Substitutions in a nanobody against PTS sugar transporter subunit IIA

The nanobody covers a surface of helices, loops and a short piece of strand on PTS sugar transporter subunit IIA from a Bacillota bacterium. Hydrophobic side chains lie among polar and charged ones there. All structures and binding effects described here are computed, and none has been tested experimentally.

Target sequence: MLLKDYLAPELIFFDDSSTGKEDSISFLCDAIARIHHLDASLLFHEVMDRESKMTTGMGSHIAVPHARIESLDRFYLACLINKKGIDFKSLDGQPAHIIVLLLSPKRMVKEHISLLSKISYFLTDEGNFQELLNSHSFEDIQKIVQAY

Starting nanobody: EVQLVESGGGLVQAGDSLRLSCTASGRFFGLYYFAWFRQAPGKEREFVSVIQLLAFFIDYADSVRGRFSISADSAKNTVYLQMNSLKPEDTAVYYCAVNRFSDDDDLRREGDYTHWGQGTQVTVSS

In silico complex, binder last:
């Protein structure tokens, strides 16, 4: 299971327009739903239900909103890079600049956890974090994730 | 690197409850896998429980399931092990351990944990 195999150019966004947690999650859920012909309202509801239990703004400018969803049969990943920062109500009180949304089939618990761990490990490397913030294209990101 | 400090051990009677704490230093508390292991005299260290906050993942060894409860308080960077209905066979040194990531789905393996506390003694008398 390689992180790079779940990244699609059309689901990586370099965008500073979102200002809040709900806006950014809705934006990413809408994008996944549009491209993969899914129910955007269902996706948003499931992610916000998880988010309401405890923020996925994990600190150090990283957020990883996610949900395991009964109706899904595969994994979906979308990334938002926002240089202005989004208030995710993060554990360290800092804004999130890199938001990675993971949507998973409900029954695939081990794979869900493995992907979350890979995303977290990748994002918590200071070099990777800085290169992502300075990225201008999918190709730049693809180089960074090559070993993951 | 992460530093781990356990506390809350002591001498109790069979049937009593005890709560252990593991306070972690450093960043990324919600992204780490925190586990409790224990080592009874003359025995190998064995898995007790694991928690990961990001995924709300929790697991228990069969020997403690239903009696022990793991939880975390991210505001205090602290993981707890609530131990109820304690038995003499629960007597051990309890260790907190952390793994930043796993290439292995079995989080019960002590060899995959990279940072360990010094342990806290729990003694359960009959």
């Amino acid at each position: 299971m390689l992180l790079k195999d779940y990244l699609a150019p059309e689901l990586i966004f370099f965008d500073d327009s979102s200002t809040g947690k709900e806006d950014s999650i809705s934006f990413l859920c809408d994008a996944i739903a549009r491209i993969h012909h899914l129910d955007a309202s269902l996706l948003f509801h499931e992610v916000m239900d998880r988010e309401s239990k405890m923020t996925t703004g994990m600190g150090s400018h990283i957020a990883v909103p996610h949900a395991r969803i009964e109706s899904l049969d595969r994994f979906y990943l979308a990334c938002l890079i926002n240089k202005k920062g989004i208030d995710f109500k993060s554990l360290d009180g800092q804004p999130a600049h890199i938001i990675v949304l993971l949507l998973s089939p409900k029954r695939m618990v081990k794979e869900h956890i493995s992907l979350l761990s890979k995303i977290s490990y990748f994002l918590t490397d200071e070099g990777n974090f800085q290169e992502l913030l300075n990225s201008h294209s999918f190709e730049d990101i693809q180089k960074i994730v090559q070993a993951y | 690197e992460v530093q781990l400090v356990e506390s809350g051990g002591g001498l109790v009677q069979a049937g009593d409850s005890l709560r252990l704490s593991c306070t972690a230093s450093g960043r990324f508390f919600g992204l780490y896998y925190f586990a409790w292991f224990r080592q009874a005299p003359g025995k190998e260290r064995e898995f007790v429980s694991v928690i990961q906050l990001l995924a709300f993942f929790i697991d228990y060894a069969d020997s403690v399931r239903g009696r022990f409860s793991i939880s975390a308080d991210s505001a205090k960077n602290t993981v707890y092990l609530q131990m109820n209905s304690l038995k003499p066979e629960d007597t051990a040194v309890y260790y907190c351990a952390v793994n930043r990531f796993s290439d292995d789905d079995d989080l019960r393996r002590e060899g995959d944990y990279t940072h360990w506390g010094q342990g806290t003694q729990v003694t359960v008398s009959s």

Numbering runs sequentially along each chain rather than following an antibody scheme. Substitutions are always in the nanobody, and each variant is compared with its parent, the best design so far.

1. Q: What do L54N and F56P do in CDR2? A: Predicted affinity falls sharply. The parent's Leu54 rests against target Thr56, Met58, Val64, His66 and Leu116, with backbone hydrogen bonds to target Arg50 and His66. Its Phe56 lies against target Arg50, Lys53 and Met54. The variant cannot be placed reliably, perhaps because asparagine is too polar for this patch or proline distorts the loop.

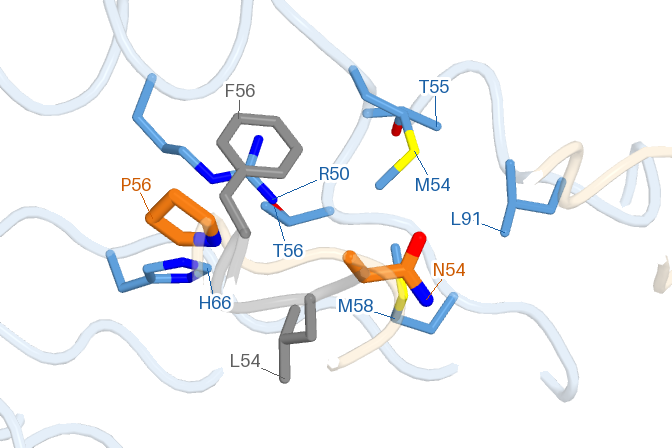
L54N and F56P on the parent's pose, with old side chains gray, new ones orange, and target residues, including Arg50, Met58 and His66, blue. The close-ups each come from a single predicted structure, whose polar contacts are dashed; a bond that most other predictions lack is treated as absent in the text.

2. Q: How does L53K in CDR2 fare with F101N in CDR3? A: The predicted loss is large. The parent's Leu53 grazes target Arg50 and Met54, while its Phe101 leans on target Tyr121. No dependable binding position emerges afterward. Lysine may be repelled by the nearby arginine, though that cannot be separated from losing the aromatic ring.

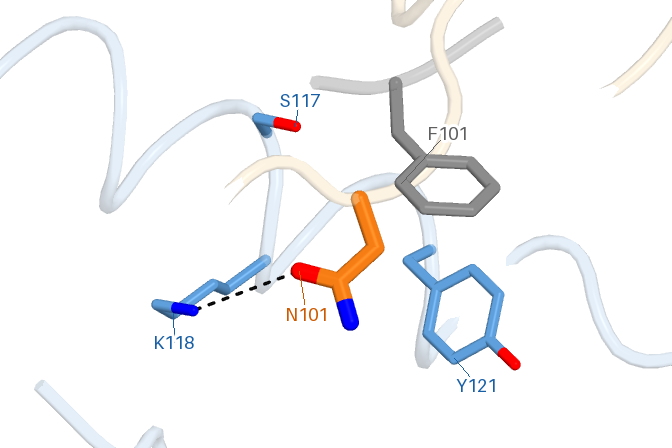
F101N beside target Ser117, Lys118 and Tyr121.

3. Q: What follows from Y33A in CDR1 plus F56Y? A: Computed binding stays about level. Ala33 gives up tyrosine's contact with target Ile113 and hydrogen bond to target Ser117. Tyr56 keeps target Arg50 and Lys53 but loses Met54. Binder Arg27 loses its hydrogen bond to target Ser60, while binder Leu53 gains a backbone hydrogen bond to target Arg50, which may compensate.

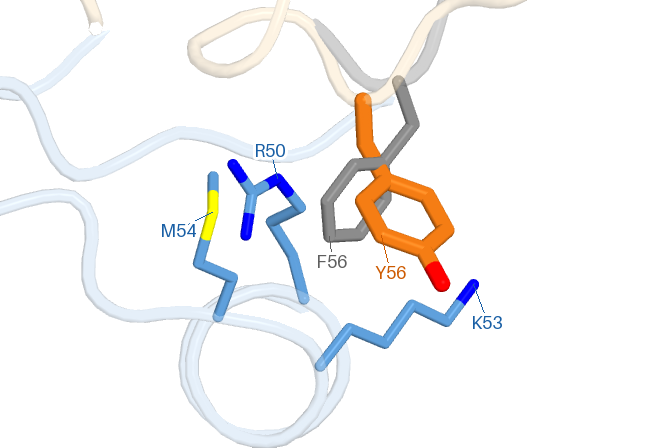
F56Y with target Arg50, Lys53 and Met54.

4. Q: What about R27S in CDR1 with F101V? A: Predicted affinity is essentially unchanged. Ser27 only brushes target Ser60, where arginine makes a hydrogen bond, and Val101 skims target Ser117 and Tyr121 instead of packing against the tyrosine. Neither original contact appears essential.

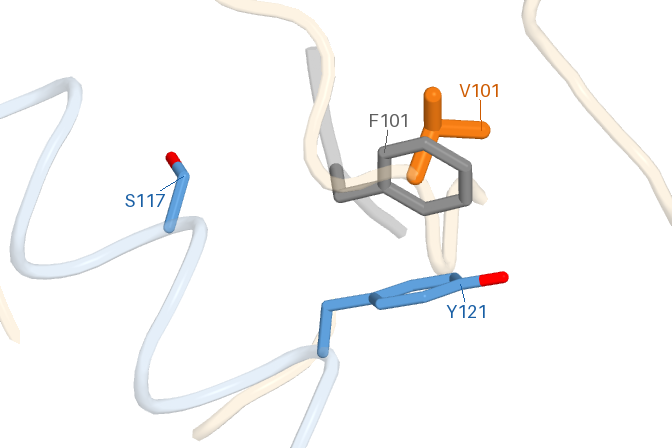
F101V near target Ser117 and Tyr121.

5. Q: How does CDR2 respond to L53F and F56I? A: Computed binding goes down. Phe53 settles against target Met54, which leucine only grazes, while Ile56 retains target Arg50 and Lys53 but loses that methionine. A flat ring at binder position 56 may cover these long side chains better, although the bulkier Phe53 could also be responsible.

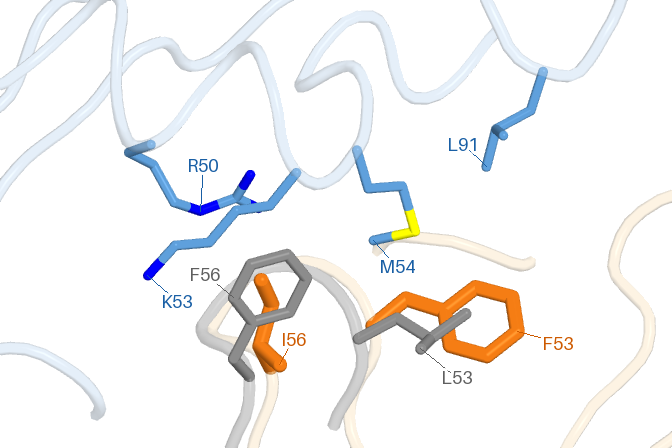
L53F and F56I among target Arg50, Lys53, Met54 and Leu91.

6. Q: What happens when F56Y accompanies R100S in CDR3? A: The pair is expected to reduce affinity. The parent's Arg100 lies against target Tyr121 and hydrogen-bonds to that residue's backbone and to target Thr124. Ser100 hardly reaches the tyrosine. Binder Tyr56 again misses target Met54, and binder Tyr33 loses its bond to target Ser117. Since F56Y is tolerated in variant 3, R100S is the likelier cause, though it is not tested alone.

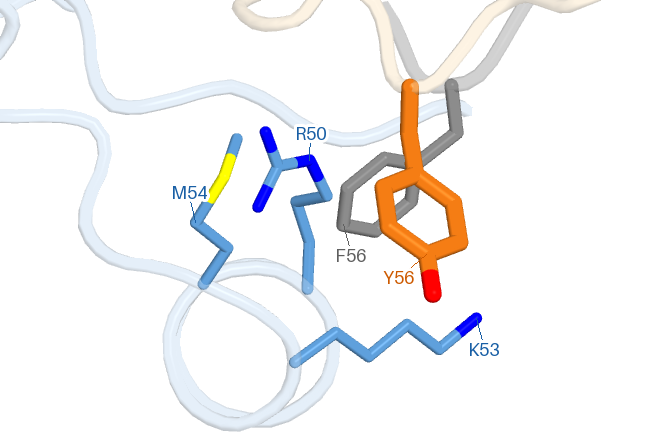
F56Y alongside target Arg50, Lys53 and Met54.

7. Q: What is the effect of S102A and D103P in CDR3? A: Predicted affinity rises, and this variant becomes the parent. Binder Ser102 and Asp103 lightly touch target Ser117 and Lys118, respectively, whereas neither replacement holds a steady contact. Binder Tyr33 also stops packing against target Ile113. The contacts do not explain the gain, though proline might stiffen the loop in a useful shape.

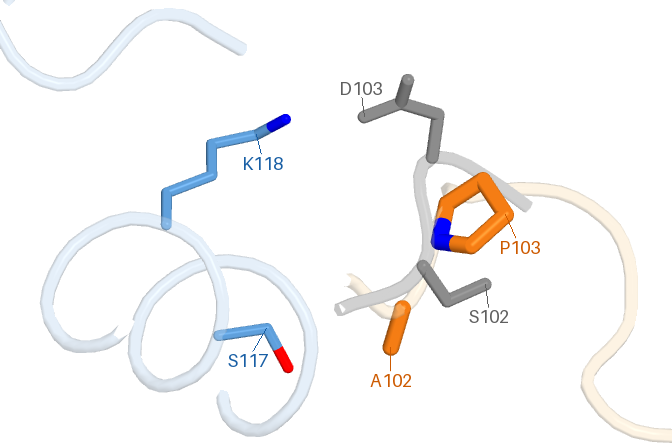
S102A and D103P near target Ser117 and Lys118.

8. Q: How do G30K and Y33R in CDR1 combine with F56W? A: They bring a predicted loss. Where binder Gly30 skims target Met58 and Leu91, Lys30 lies along target Met54 and Met58 and hydrogen-bonds to the backbone of target Thr55 and Gly57. Arg33 loses target Ser117, while Trp56 keeps phenylalanine's partners. The nanobody shifts, bringing its Gln52 and Phe57 onto target Ile113 and Val109 but taking its Phe28 and framework Ser74 off target Ser60 and Leu91. The new contacts apparently do not repay the rearrangement.

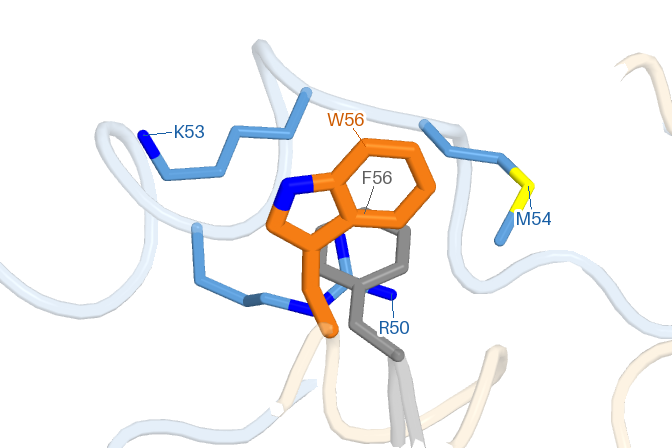
F56W with target Arg50, Lys53 and Met54.

9. Q: What comes of L31A in CDR1 with the reversion A102S? A: Predicted affinity falls. The parent's Leu31 spans target Met58 and Ser120, but alanine reaches only the methionine, and binder Phe28 comes away from target Ser60 and Thr124. Ser102 gains contact with target Tyr121. Looser CDR1 packing is a plausible cause, although the reversion may contribute.

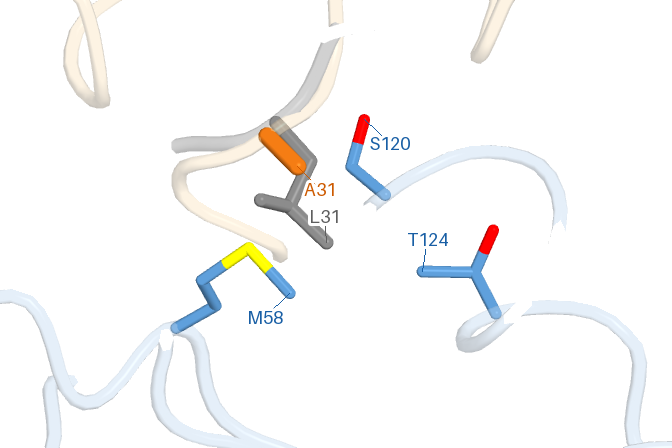
L31A beside target Met58, Ser120 and Thr124.

10. Q: And F28I in CDR1 with A55P in CDR2? A: Computed binding goes down steeply. The parent's Phe28 covers target Ser60 and Thr124, and its Ala55 sits just within reach of target His66, Ile113 and Leu116. The variant's placement is too uncertain to assign contacts. Proline may disturb the hydrogen-bonded backbone of neighboring Leu54, and isoleucine may cover less surface than the ring.

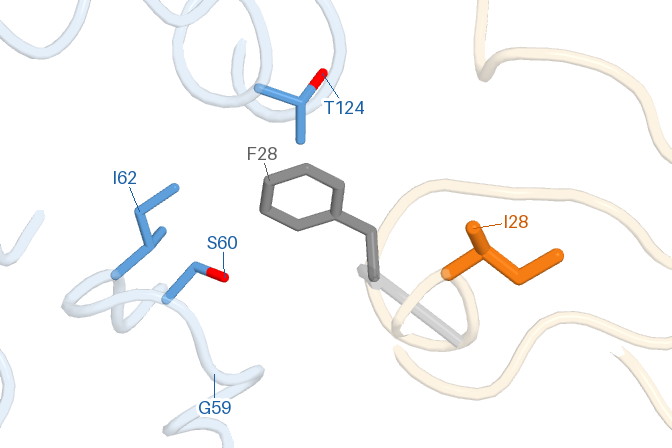
F28I on the parent's pose, with target Gly59, Ser60, Ile62 and Thr124.

11. Q: What do R100L, F101Y and L107F do in CDR3? A: Together they are expected to enhance affinity, and all are carried into the new parent. Arg100, which by now only packs against target Tyr121, becomes a leucine that brushes target Ser117, Tyr121 and Thr124. Tyr101 preserves the aromatic contact with target Tyr121. Phe107 lightly meets target Ile113 and Ser117, where leucine has no steady partner. Broad, uncharged side chains may suit this helix face, but such light contacts single out no substitution.

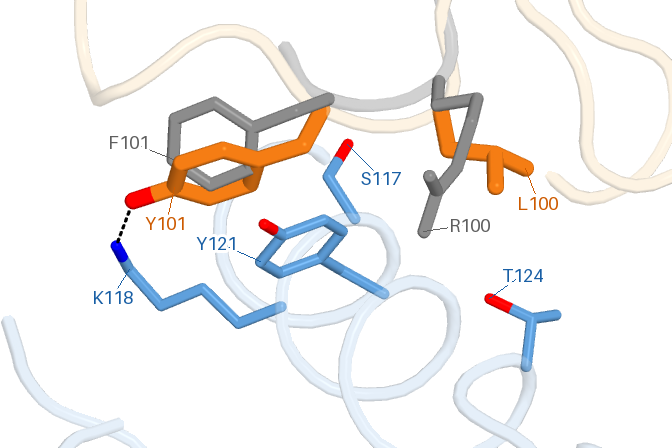
R100L and F101Y with target Ser117, Lys118, Tyr121 and Thr124.

12. Q: How does the design take L54A, A55L and L100Y? A: A large predicted loss follows, with no trustworthy model of the complex. Alanine is probably too short to fill Leu54's place among target Met58, Val64 and Leu116, and Leu55 may crowd target His66 and Ile113. The effect of tyrosine on Leu100's light contact with target Tyr121 is unknown.

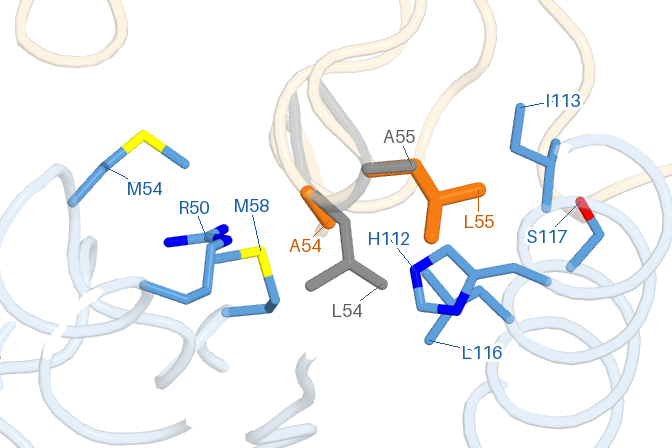
L54A and A55L on the parent's pose, near target Arg50, Met58, Ile113 and Leu116.

13. Q: Where do Y33I and L53P lead? A: Computed binding goes down. Ile33 lacks a hydroxyl to bond with target Ser117, and Pro53 only grazes target Met54, against which this parent's Leu53 packs. Binder Leu54 loses target Val64, binder Ser74 loses target Leu91, and binder Arg27 trades a salt bridge with target Glu126 for a hydrogen bond to target Ser60. New contacts with target Val109 and Lys110 do not make up the difference. Because variant 3 tolerates losing Tyr33, proline seems the likelier cause.

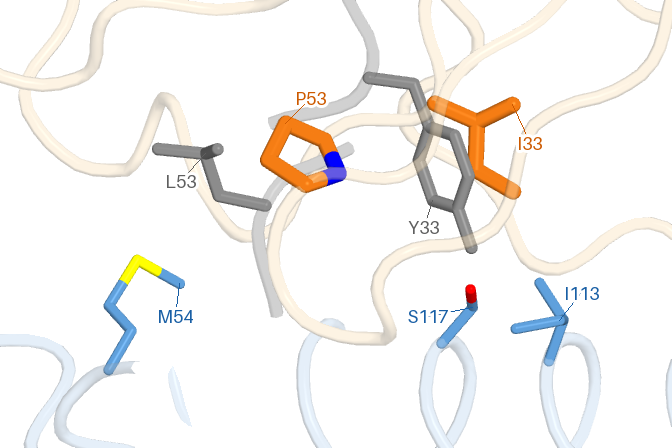
Y33I and L53P with target Met54, Ile113 and Ser117.

14. Q: What results from G30I in CDR1 with F57Y in CDR2? A: Predicted affinity falls a long way. Tyr57 keeps phenylalanine's contact with target Ile113. Unlike glycine, Ile30 presses against target Met54 and Met58, while binder Leu54 loses target Met58. The contacts with target Glu126 and Leu91 disappear again, and the bond to target Ser60 returns. Bulk at binder position 30 may compete with Leu54, although the added hydroxyl at 57 could also matter.

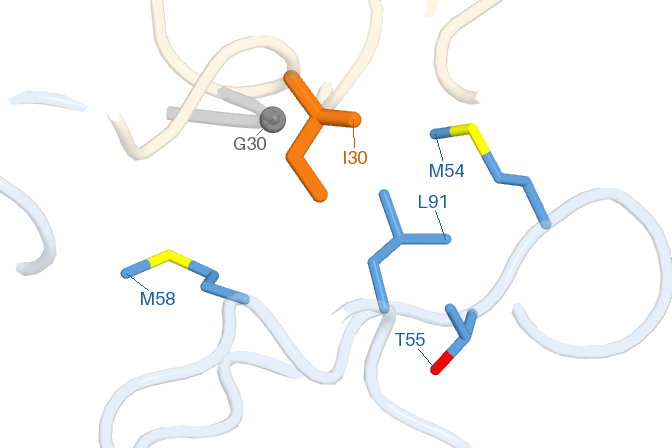
G30I among target Met54, Thr55, Met58 and Leu91.

15. Q: What about L53M and L54V with D104N in CDR3? A: They are expected to reduce affinity greatly, and no reliable bound arrangement emerges. The parent's Asp104 has no steady partner, whereas its Leu53 rests on target Met54 and its Leu54 reaches target Val64 and Leu116. Suspicion therefore falls on CDR2, where valine, though hydrophobic, is shorter than leucine and branches nearer the backbone.

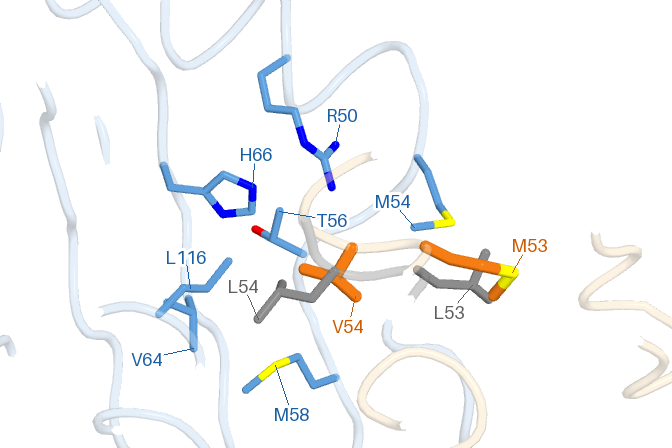
L53M and L54V with target residues including Met54, Met58, Val64 and Leu116.

16. Q: How do Q52M and A55G affect the design? A: Computed binding drops heavily, leaving the nanobody's position uncertain. The parent's Gln52 has no steady target contact and its Ala55 only skims target His66, Ile113 and Leu116, so contacts explain little. Glycine's flexibility or the loss of glutamine's polar group may unsettle CDR2.

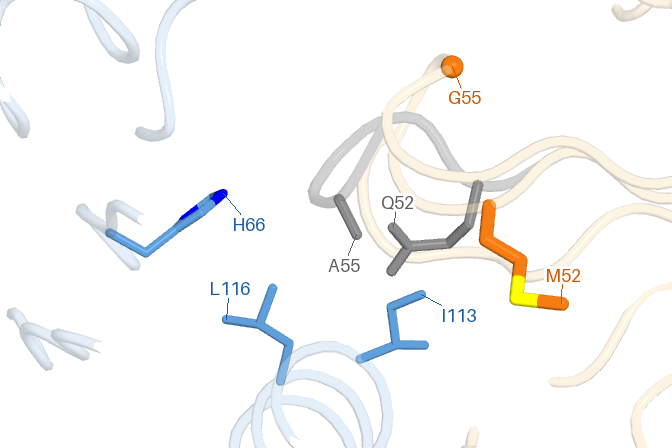
Q52M and A55G on the parent's pose, with target His66, Ile113 and Leu116.

The best design overall is variant 11, carrying R100L, F101Y, S102A, D103P and L107F. Its predicted binding is far better than the starting nanobody's, and its interface is modelled with confidence.

Final sequence: EVQLVESGGGLVQAGDSLRLSCTASGRFFGLYYFAWFRQAPGKEREFVSVIQLLAFFIDYADSVRGRFSISADSAKNTVYLQMNSLKPEDTAVYYCAVNLYAPDDDFRREGDYTHWGQGTQVTVSS

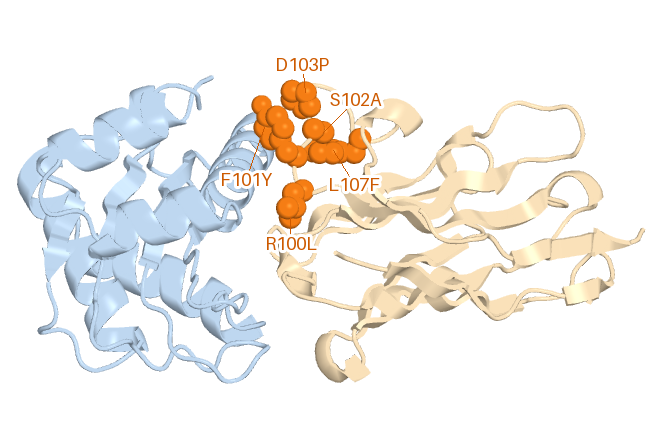
The final complex, with the target pale blue, the nanobody pale orange, and side chains that differ from the start as orange spheres.

The predictions favor a largely hydrophobic interface centered on CDR2. Binder Leu54 fills the patch around target Met58, Val64 and Leu116 while its backbone bonds to target Arg50 and His66. Nearby, an aromatic ring at binder position 56 covers target Arg50, Lys53 and Met54, and binder Leu53 and Phe57 meet target Met54 and Ile113. In CDR1, the large hydrophobic Phe28 and Leu31 bridge a target loop and helix, whereas the hydrogen bonds of binder Arg27 and Tyr33 appear more dispensable.

CDR3 offers the most room for change, with the favored combination placing leucine at 100, tyrosine at 101 against target Tyr121, alanine and proline at 102 and 103, and phenylalanine at 107. Although substitutions are only tested in combination, the predictions argue against a shorter or polar residue at binder position 54, proline at 53, 55 or 56, lysine at 53, replacing Ala55, trimming Leu31, and adding bulk at 30.